How does a small protein grip a surface where charged side chains crowd around oily ones and a stretch of backbone needs hydrogen-bond partners? That is the problem posed by this site on an SseB N-terminal domain-containing protein from Variovorax. Every structure and binding effect described here is predicted by computer rather than measured.

The target's sequence: MDLNNSLELVLSHARCGSLTMEDLLREFADSELIVASRTKMVEHGSPFRPLLLSREQNMMMACFTDKCRIGDFASVAPHAIVMKGRDVLRALPLGMGLVINPGTTLDLELFPEGTCPAYVCL

The starting minibinder, 94 residues long: MKKKRKFKVKGFKFNGEAVIEIEVGGWKALIFIDDIEEVTEETIEKLPFPKKKSSKAYQKAYKKALRKALKEMKKEKYKPIEVEGEVEEEYEEN

In silico complex, binder last:
């Protein structure tokens, strides 16, 4: 498996159970993430329209550790917005989960319990 | 041989905006339609839909069901909308 950055290395270890969620979230917060979007983000007044996914009644914001991880999701969200992971967490609505690299071998789902306010302040 | 394939177009309103669900990578992608009152055929053609692993016949049937779902959502009736579609496709597994 090609790992393209340090966050992906940390993510691979977290998937194997080698790291805690707290360790992952600290690295995530300091990393640059890609948020797929249907619209170009940029201006004040434009709504933030990140790719939102649902499965089994769980609603998740999607993000990606590298542009190459977007895959088929580009067909529904062709724009890529670079954001610091801490800003992704801050933008995450209360009660919504986060999925990193959905549909890949480097995916990880964070349910609302794992994205609680204490971690958002990292 | 031909066989009928059924599918559903699902959507709902969220904060006054229409949202359509599209299956991608084992997930339901939530697609917001910014101005449902201004939806035209051009708007429908520009909306994403599951192009991969789908035939042209399926895509045409999907757009038909999508138009119906959007029409139902414009009527201000809030509830999850589910429109069933159907397509006949050649079966070429052999």
């Amino acid at each position: 498996m090609d790992l393209n950055n340090s966050l992906e290395l940390v993510l691979s270890h977290a998937r194997c159970g080698s790291l805690t969620m707290e360790d992952l979230l600290r690295e995530f917060a300091d990393s640059e993430l890609i948020v797929a979007s249907r619209t170009k983000m940029v201006e004040h007044g434009s709504p933030f329209r990140p790719l939102l996914l649902s499965r089994e009644q769980n609603m998740m914001m999607a993000c990606f550790t590298d542009k190459c991880r977007i895959g088929d999701f580009a067909s529904v969200a062709p724009h890529a917005i670079v954001m610091k992971g801490r800003d992704v967490l801050r933008a995450l609505p209360l009660g919504m989960g986060l999925v990193i690299n959905p549909g890949t071998t480097l995916d990880l789902e964070l349910f609302p319990e794992g994205t609680c306010p204490a971690y958002v302040c990292l | 041989m031909k066989k009928k394939r059924k599918f559903k177009v699902k959507g709902f309103k969220f904060n006054g905006e229409a949202v359509i669900e599209i299956e991608v990578g084992g997930w339901k992608a939530l697609i917001f339609i910014d101005d449902i009152e201004e939806v035209t055929e051009e708007t429908i053609e520009k909306l994403p839909f599951p192009k991969k692993k789908s035939s042209k016949a399926y895509q045409k049937a999907y757009k038909k069901a999508l138009r119906k779902a959007l029409k139902e959502m414009k009527k201000e009736k809030y509830k999850p909308i589910e429109v069933e579609g159907e397509v006949e496709e050649e079966y070429e597994e052999n």

The binder's third strand pairs with a target strand, its K28 and L30 making backbone hydrogen bonds to target S54 and L52. Each variant is built on, and compared with, the best design so far, called the template.

## Positions 30 and 34

What does L30→F + D34→G do? Computed binding goes down, so the template stays. Phenylalanine keeps leucine's contacts with target L52 and M59 and adds L53 and S54, but the loop glycine gives up a salt bridge to target R49. Either the extra bulk or the lost charge could be responsible.

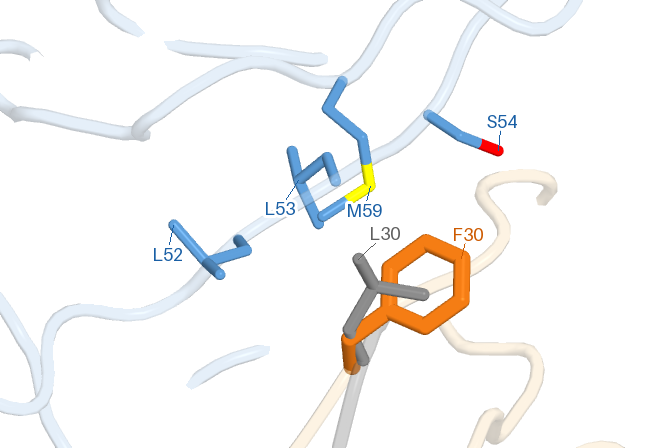
L30→F beside target L52, L53, S54 and M59, with the old side chain gray, the new one orange and target residues blue. Only one of the repeated predictions is pictured each time, with dashes for its possible hydrogen bonds; only those that persist from model to model count as bonds in the text.

## Positions 18 and 32

How does A18→P + F32→W fare? It ranks better and becomes the template. On the third strand, phenylalanine lay against target L52, whereas tryptophan's broader ring also reaches R49, and aromatic faces pair well with arginine. Binder D35 gains contacts with target T39 and R49, and binder F14 with target L52. Position 18 has no lasting target contact either way, making tryptophan the likelier contributor.

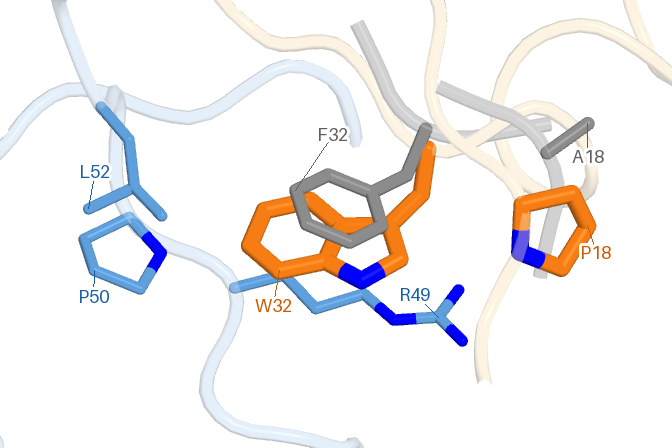
F32→W + A18→P, with target R49, P50 and L52.

## Histidine and glutamine

What about A29→H + W32→Q? The predicted effect is strongly negative. Alanine only grazed target L51, L52, L53 and V76, while tryptophan rested on R49 and L52. The model cannot place this variant with confidence, so there are no new contacts to explain the drop.

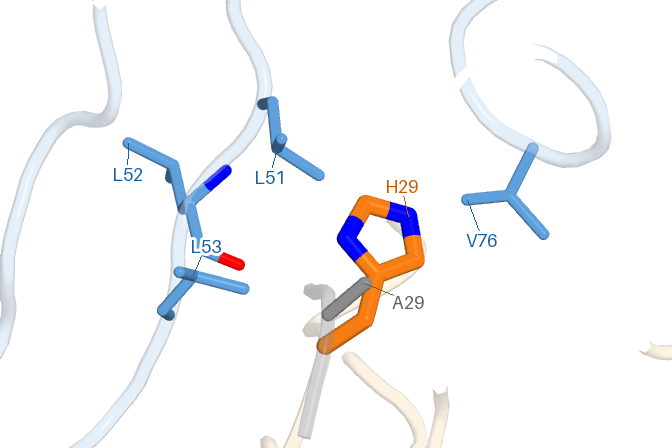
A29→H near target L51, L52, L53 and V76.

## Two loop positions

Does G26→K + F49→P change anything? Computed binding goes up, and both substitutions carry forward. Lysine lies against target R55, which glycine hardly reached, though this brings two positive charges close together. Binder position 49 has no stable target contact before or after. The contacts leave the gain largely unexplained; proline may help by stiffening its loop.

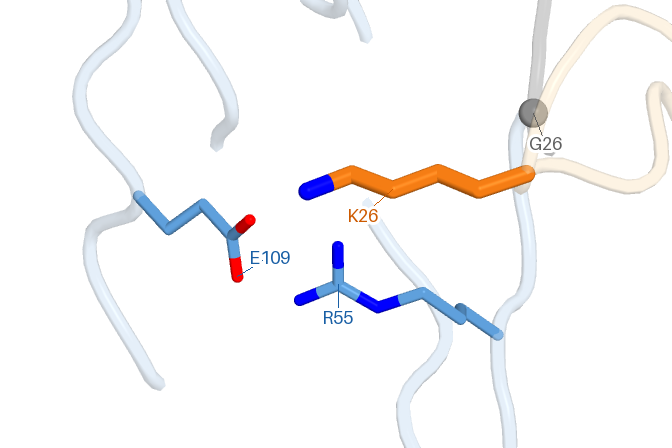
G26→K with target R55 and E109.

## The paired strand

What happens with K28→I + L30→N? The pair is predicted to be harmless, ranking about the same, and is not kept. Both backbone hydrogen bonds survive. Asparagine still touches target M59 and adds hydrogen bonds to S54 and the L52 backbone, while binder K26 stops leaning on target R55.

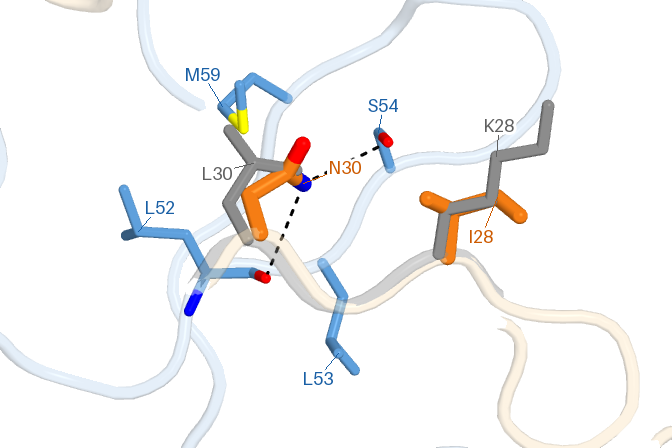
L30→N + K28→I opposite target L52, L53, S54 and M59.

## Glycine and leucine

How does K26→G + W32→L compare? It ranks far worse. Glycine all but lets go of target R55, and leucine holds target R49 but loses L52. Binder D35 also loosens against target T39. Leucine may be too small to span tryptophan's patch, though the two substitutions cannot be separated.

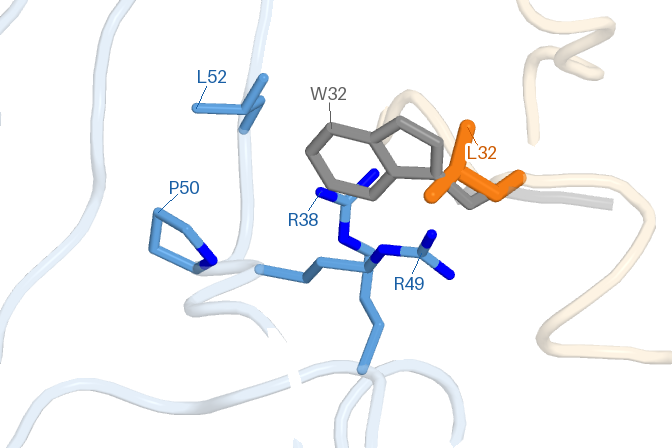
W32→L with target R38, R49, P50 and L52.

## Rings at 22 and 26

What comes of I22→W + K26→F? The variant is less likely to bind, by the model. On the second strand, tryptophan meets only target V76, just as isoleucine did. Phenylalanine removes the like-charge pairing with target R55 but scarcely reaches that residue. Neither ring finds a new partner.

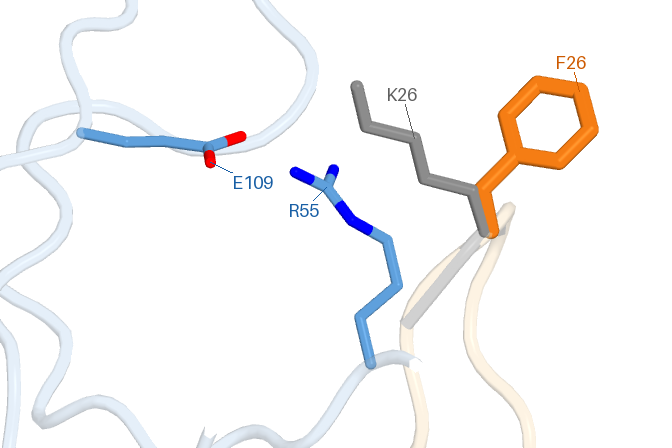
K26→F near target R55 and E109.

## Positions 27 and 35

And W27→L + D35→W? Computed binding falls sharply. Binder W27 nestles among target L53, S54, R55, M60, F73, V99, P102 and E109; leucine retains only R55, F73 and P102, probably leaving the pocket underfilled. In the loop, W35 still touches target R38 but forfeits aspartate's hydrogen bond to T39 and salt bridge to R49. Either loss could be costly.

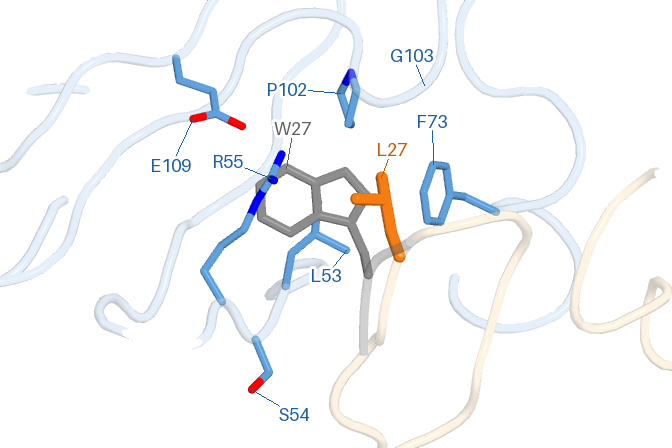
W27→L among target residues including L53, R55, F73, P102 and E109.

## Positions 24 and 32

Where does V24→W + W32→Q land? It ranks far below the template. Tryptophan at 24, on the second strand, meets the same target residues as valine: D72, F73 and V76. Glutamine stays against target R49 and gains a backbone hydrogen bond with R38, but loses L52. Binder I22 and W27 part from target V76 and F73 respectively, which suggests that W24 crowds its neighbors.

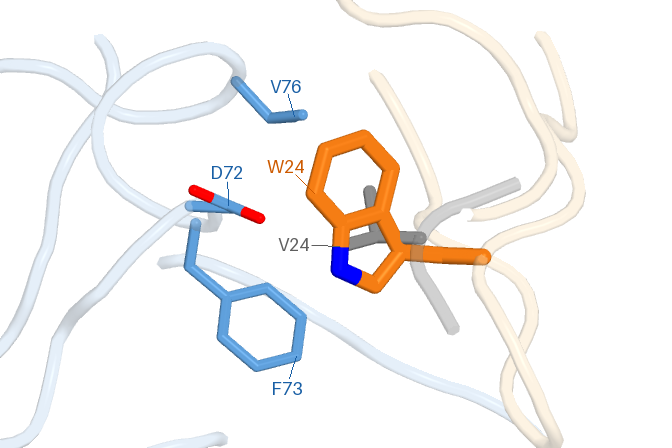
V24→W against target D72, F73 and V76.

## Two acidic residues

What is the effect of I31→E + W32→D? The pair is predicted to be very harmful. Isoleucine touched target R38 and V76, and tryptophan R49 and L52. Acids might seem natural partners for those arginines, yet no reliable binding arrangement emerges, plausibly because so much nonpolar surface is removed.

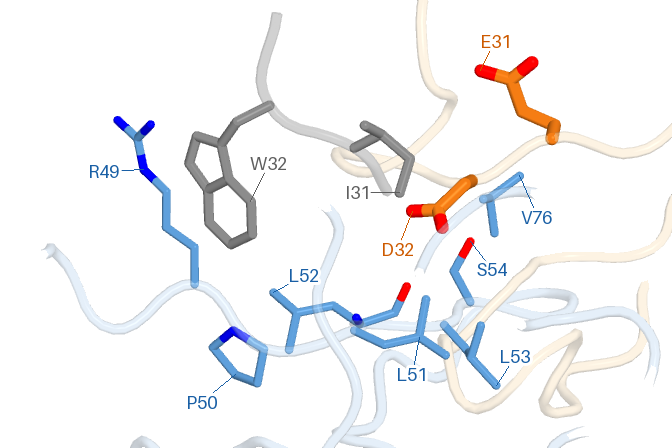
W32→D + I31→E laid onto the template's pose, with target R49 through S54 and V76.

## Neighbors 30 and 31

How about L30→W + I31→E? Computed binding goes down. Glutamate forms a salt bridge with target R38 but gives up isoleucine's contact with V76. Where leucine's side chain met target M59, tryptophan also presses on L52 and L53 and hydrogen-bonds to S54. The binder shifts, its I22 and V24 losing target V76 and D72, so the new contacts seem to come at the expense of overall fit.

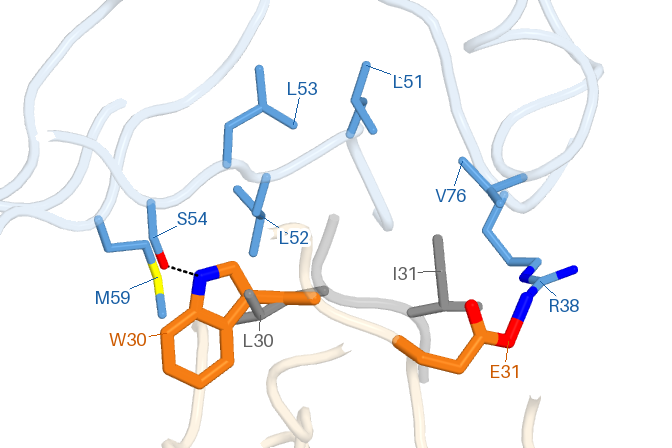
L30→W + I31→E with target residues including R38, L52, S54, M59 and V76.

## Glutamate and tyrosine

What does the model make of K28→E + L30→Y? The predicted effect is large and negative. The strand pairing holds, and tyrosine adds side-chain contacts with target L52 and S54, including a hydrogen bond to the serine. Binder K26 moves away from target R55. These changes do not readily explain so large a drop.

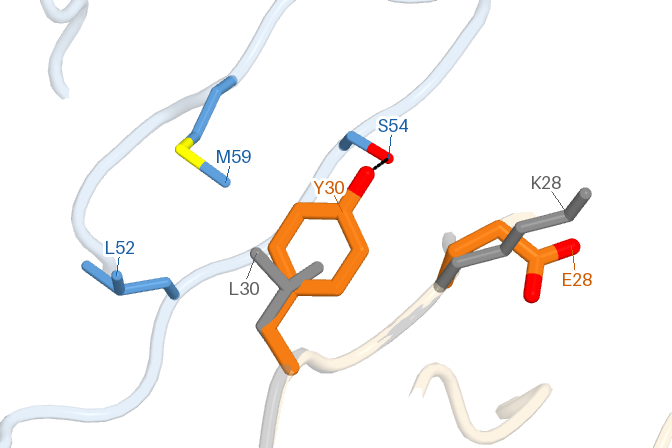
L30→Y + K28→E beside target L52, S54 and M59.

## Positions 32 and 51

What follows from W32→I + K51→F? By the model, binding becomes much less likely. Isoleucine keeps target R49 and gains a backbone hydrogen bond with R38 but loses L52, and binder D35 loses contacts with target R38, T39 and R49. The loop phenylalanine reaches target D72, where lysine had no settled partner, but an oily ring offers an acid little.

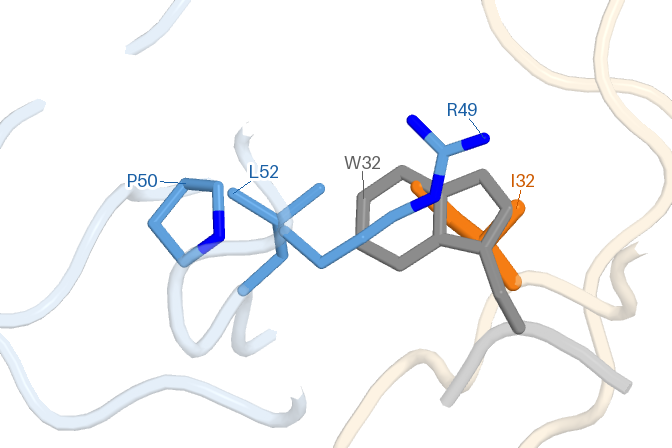
W32→I with target R49, P50 and L52.

## Positions 26 and 29

How does K26→W + A29→I turn out? It ranks far worse. Tryptophan only brushes target S54 and R55. Isoleucine presses on target L51, L53 and V76, which alanine merely skimmed, while binder I22 and V24 both lose target V76. The larger side chain may act as a wedge between the proteins.

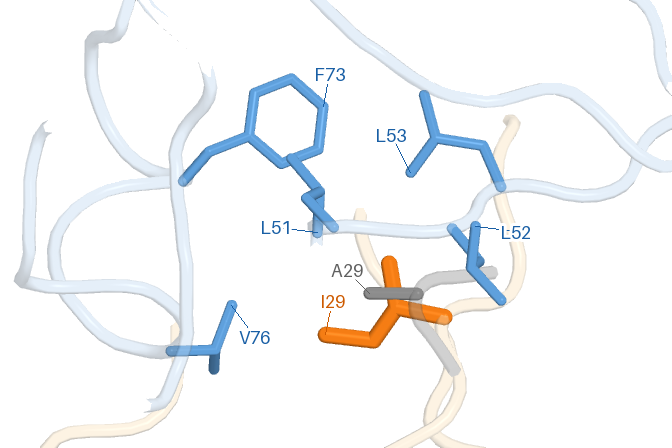
A29→I among target L51, L52, L53, F73 and V76.

## Positions 17 and 30

What about E17→I + L30→H? Computed binding drops steeply. Isoleucine removes a salt bridge from the second strand to target R49. Histidine adds side-chain contacts with target L52, L53 and S54, but binder D35 loosens against target R38 and T39. Both the missing charge and the ring at 30 are plausible causes.

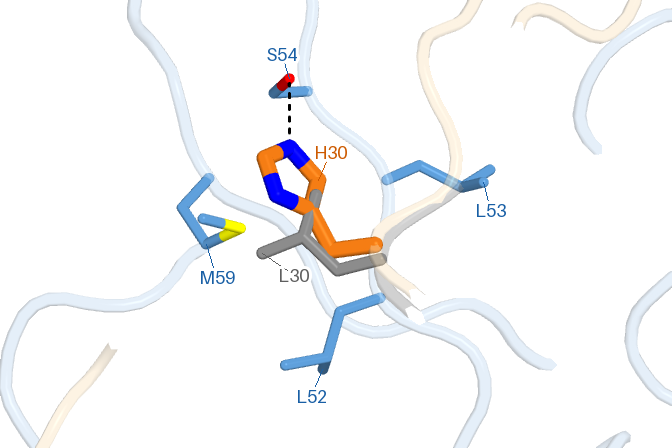
L30→H beside target L52, L53, S54 and M59.

## Alanine and valine

What does L30→A + P48→V bring? The pair is predicted to be helpful and enters the template. Alanine keeps the backbone hydrogen bond and sits against target L52 as well as M59. Valine gives up proline's loop contacts with target D72 and S75, but binder P49 now covers these, and binder L47 engages target S75 and V76. Binder E21 also gains a hydrogen bond to target S54, while binder K26 leaves target R55. Closer strand pairing, a rearranged loop or both may explain the gain.

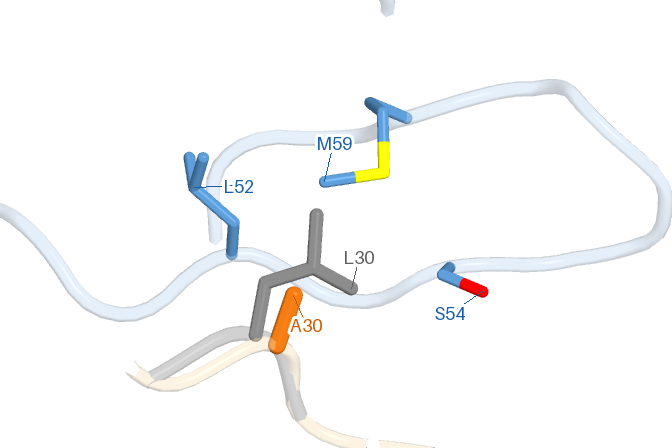
L30→A with target L52, S54 and M59.

## Positions 17 and 31

How does E17→R + I31→F fare? It ranks worse and is not kept. Arginine replaces the salt bridge to target R49 with a nearby like charge. Phenylalanine adds target P50, L51 and A77 to isoleucine's contacts, but binder W27 loses target R55 and V99. Repulsion, crowding or both could be at work.

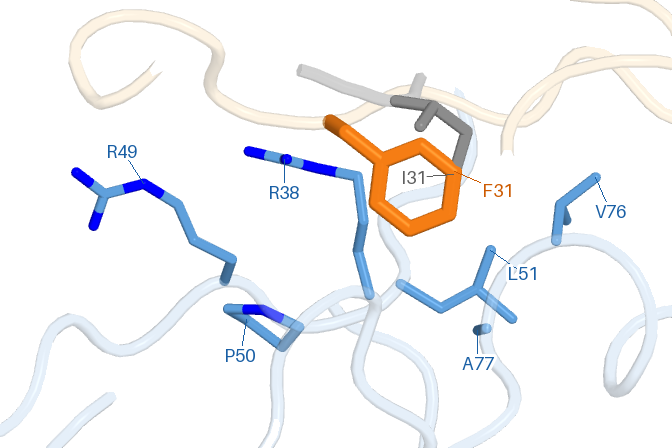
I31→F among target R38, R49, P50, L51, V76 and A77.

## What this target wants

The best design carries A18→P + G26→K + L30→A + F32→W + P48→V + F49→P. It ranks far better than the start, and its interface is predicted with confidence.

Its sequence: MKKKRKFKVKGFKFNGEPVIEIEVGKWKAAIWIDDIEEVTEETIEKLVPPKKKSSKAYQKAYKKALRKALKEMKKEKYKPIEVEGEVEEEYEEN

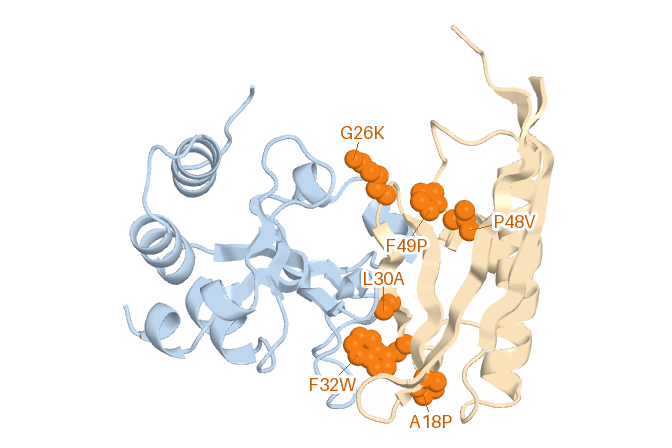
The final complex, with the target pale blue, the binder pale orange and side chains that differ from the start as orange spheres.

Substitutions always come in pairs here, so lessons about single positions are inferences. The predictions favor a binder strand that pairs with the backbone of target L52 and S54 and has a tryptophan near each end. Binder W27 fills the pocket around target L53, F73 and P102, while W32 spans target R49, P50 and L52. Every variant that replaces either tryptophan ranks far worse.

Between them, the predictions favor restraint: alanine at binder positions 29 and 30, and a medium-sized nonpolar residue such as isoleucine at 31. Alongside, binder I22, V24 and L47 cover target V76, and binder F14 covers target L52, M59 and M96. Acids suit the edges, with binder E17 and D35 pairing with target R49, and binder E37 with target R38.

By the model, the things to avoid are bulk at 29, rings at 30, acids at 31 or 32, and losing salt bridges to target R49. A larger side chain often adds contacts of its own while its neighbors lose theirs, so the predictions favor residues that let the whole interface settle together.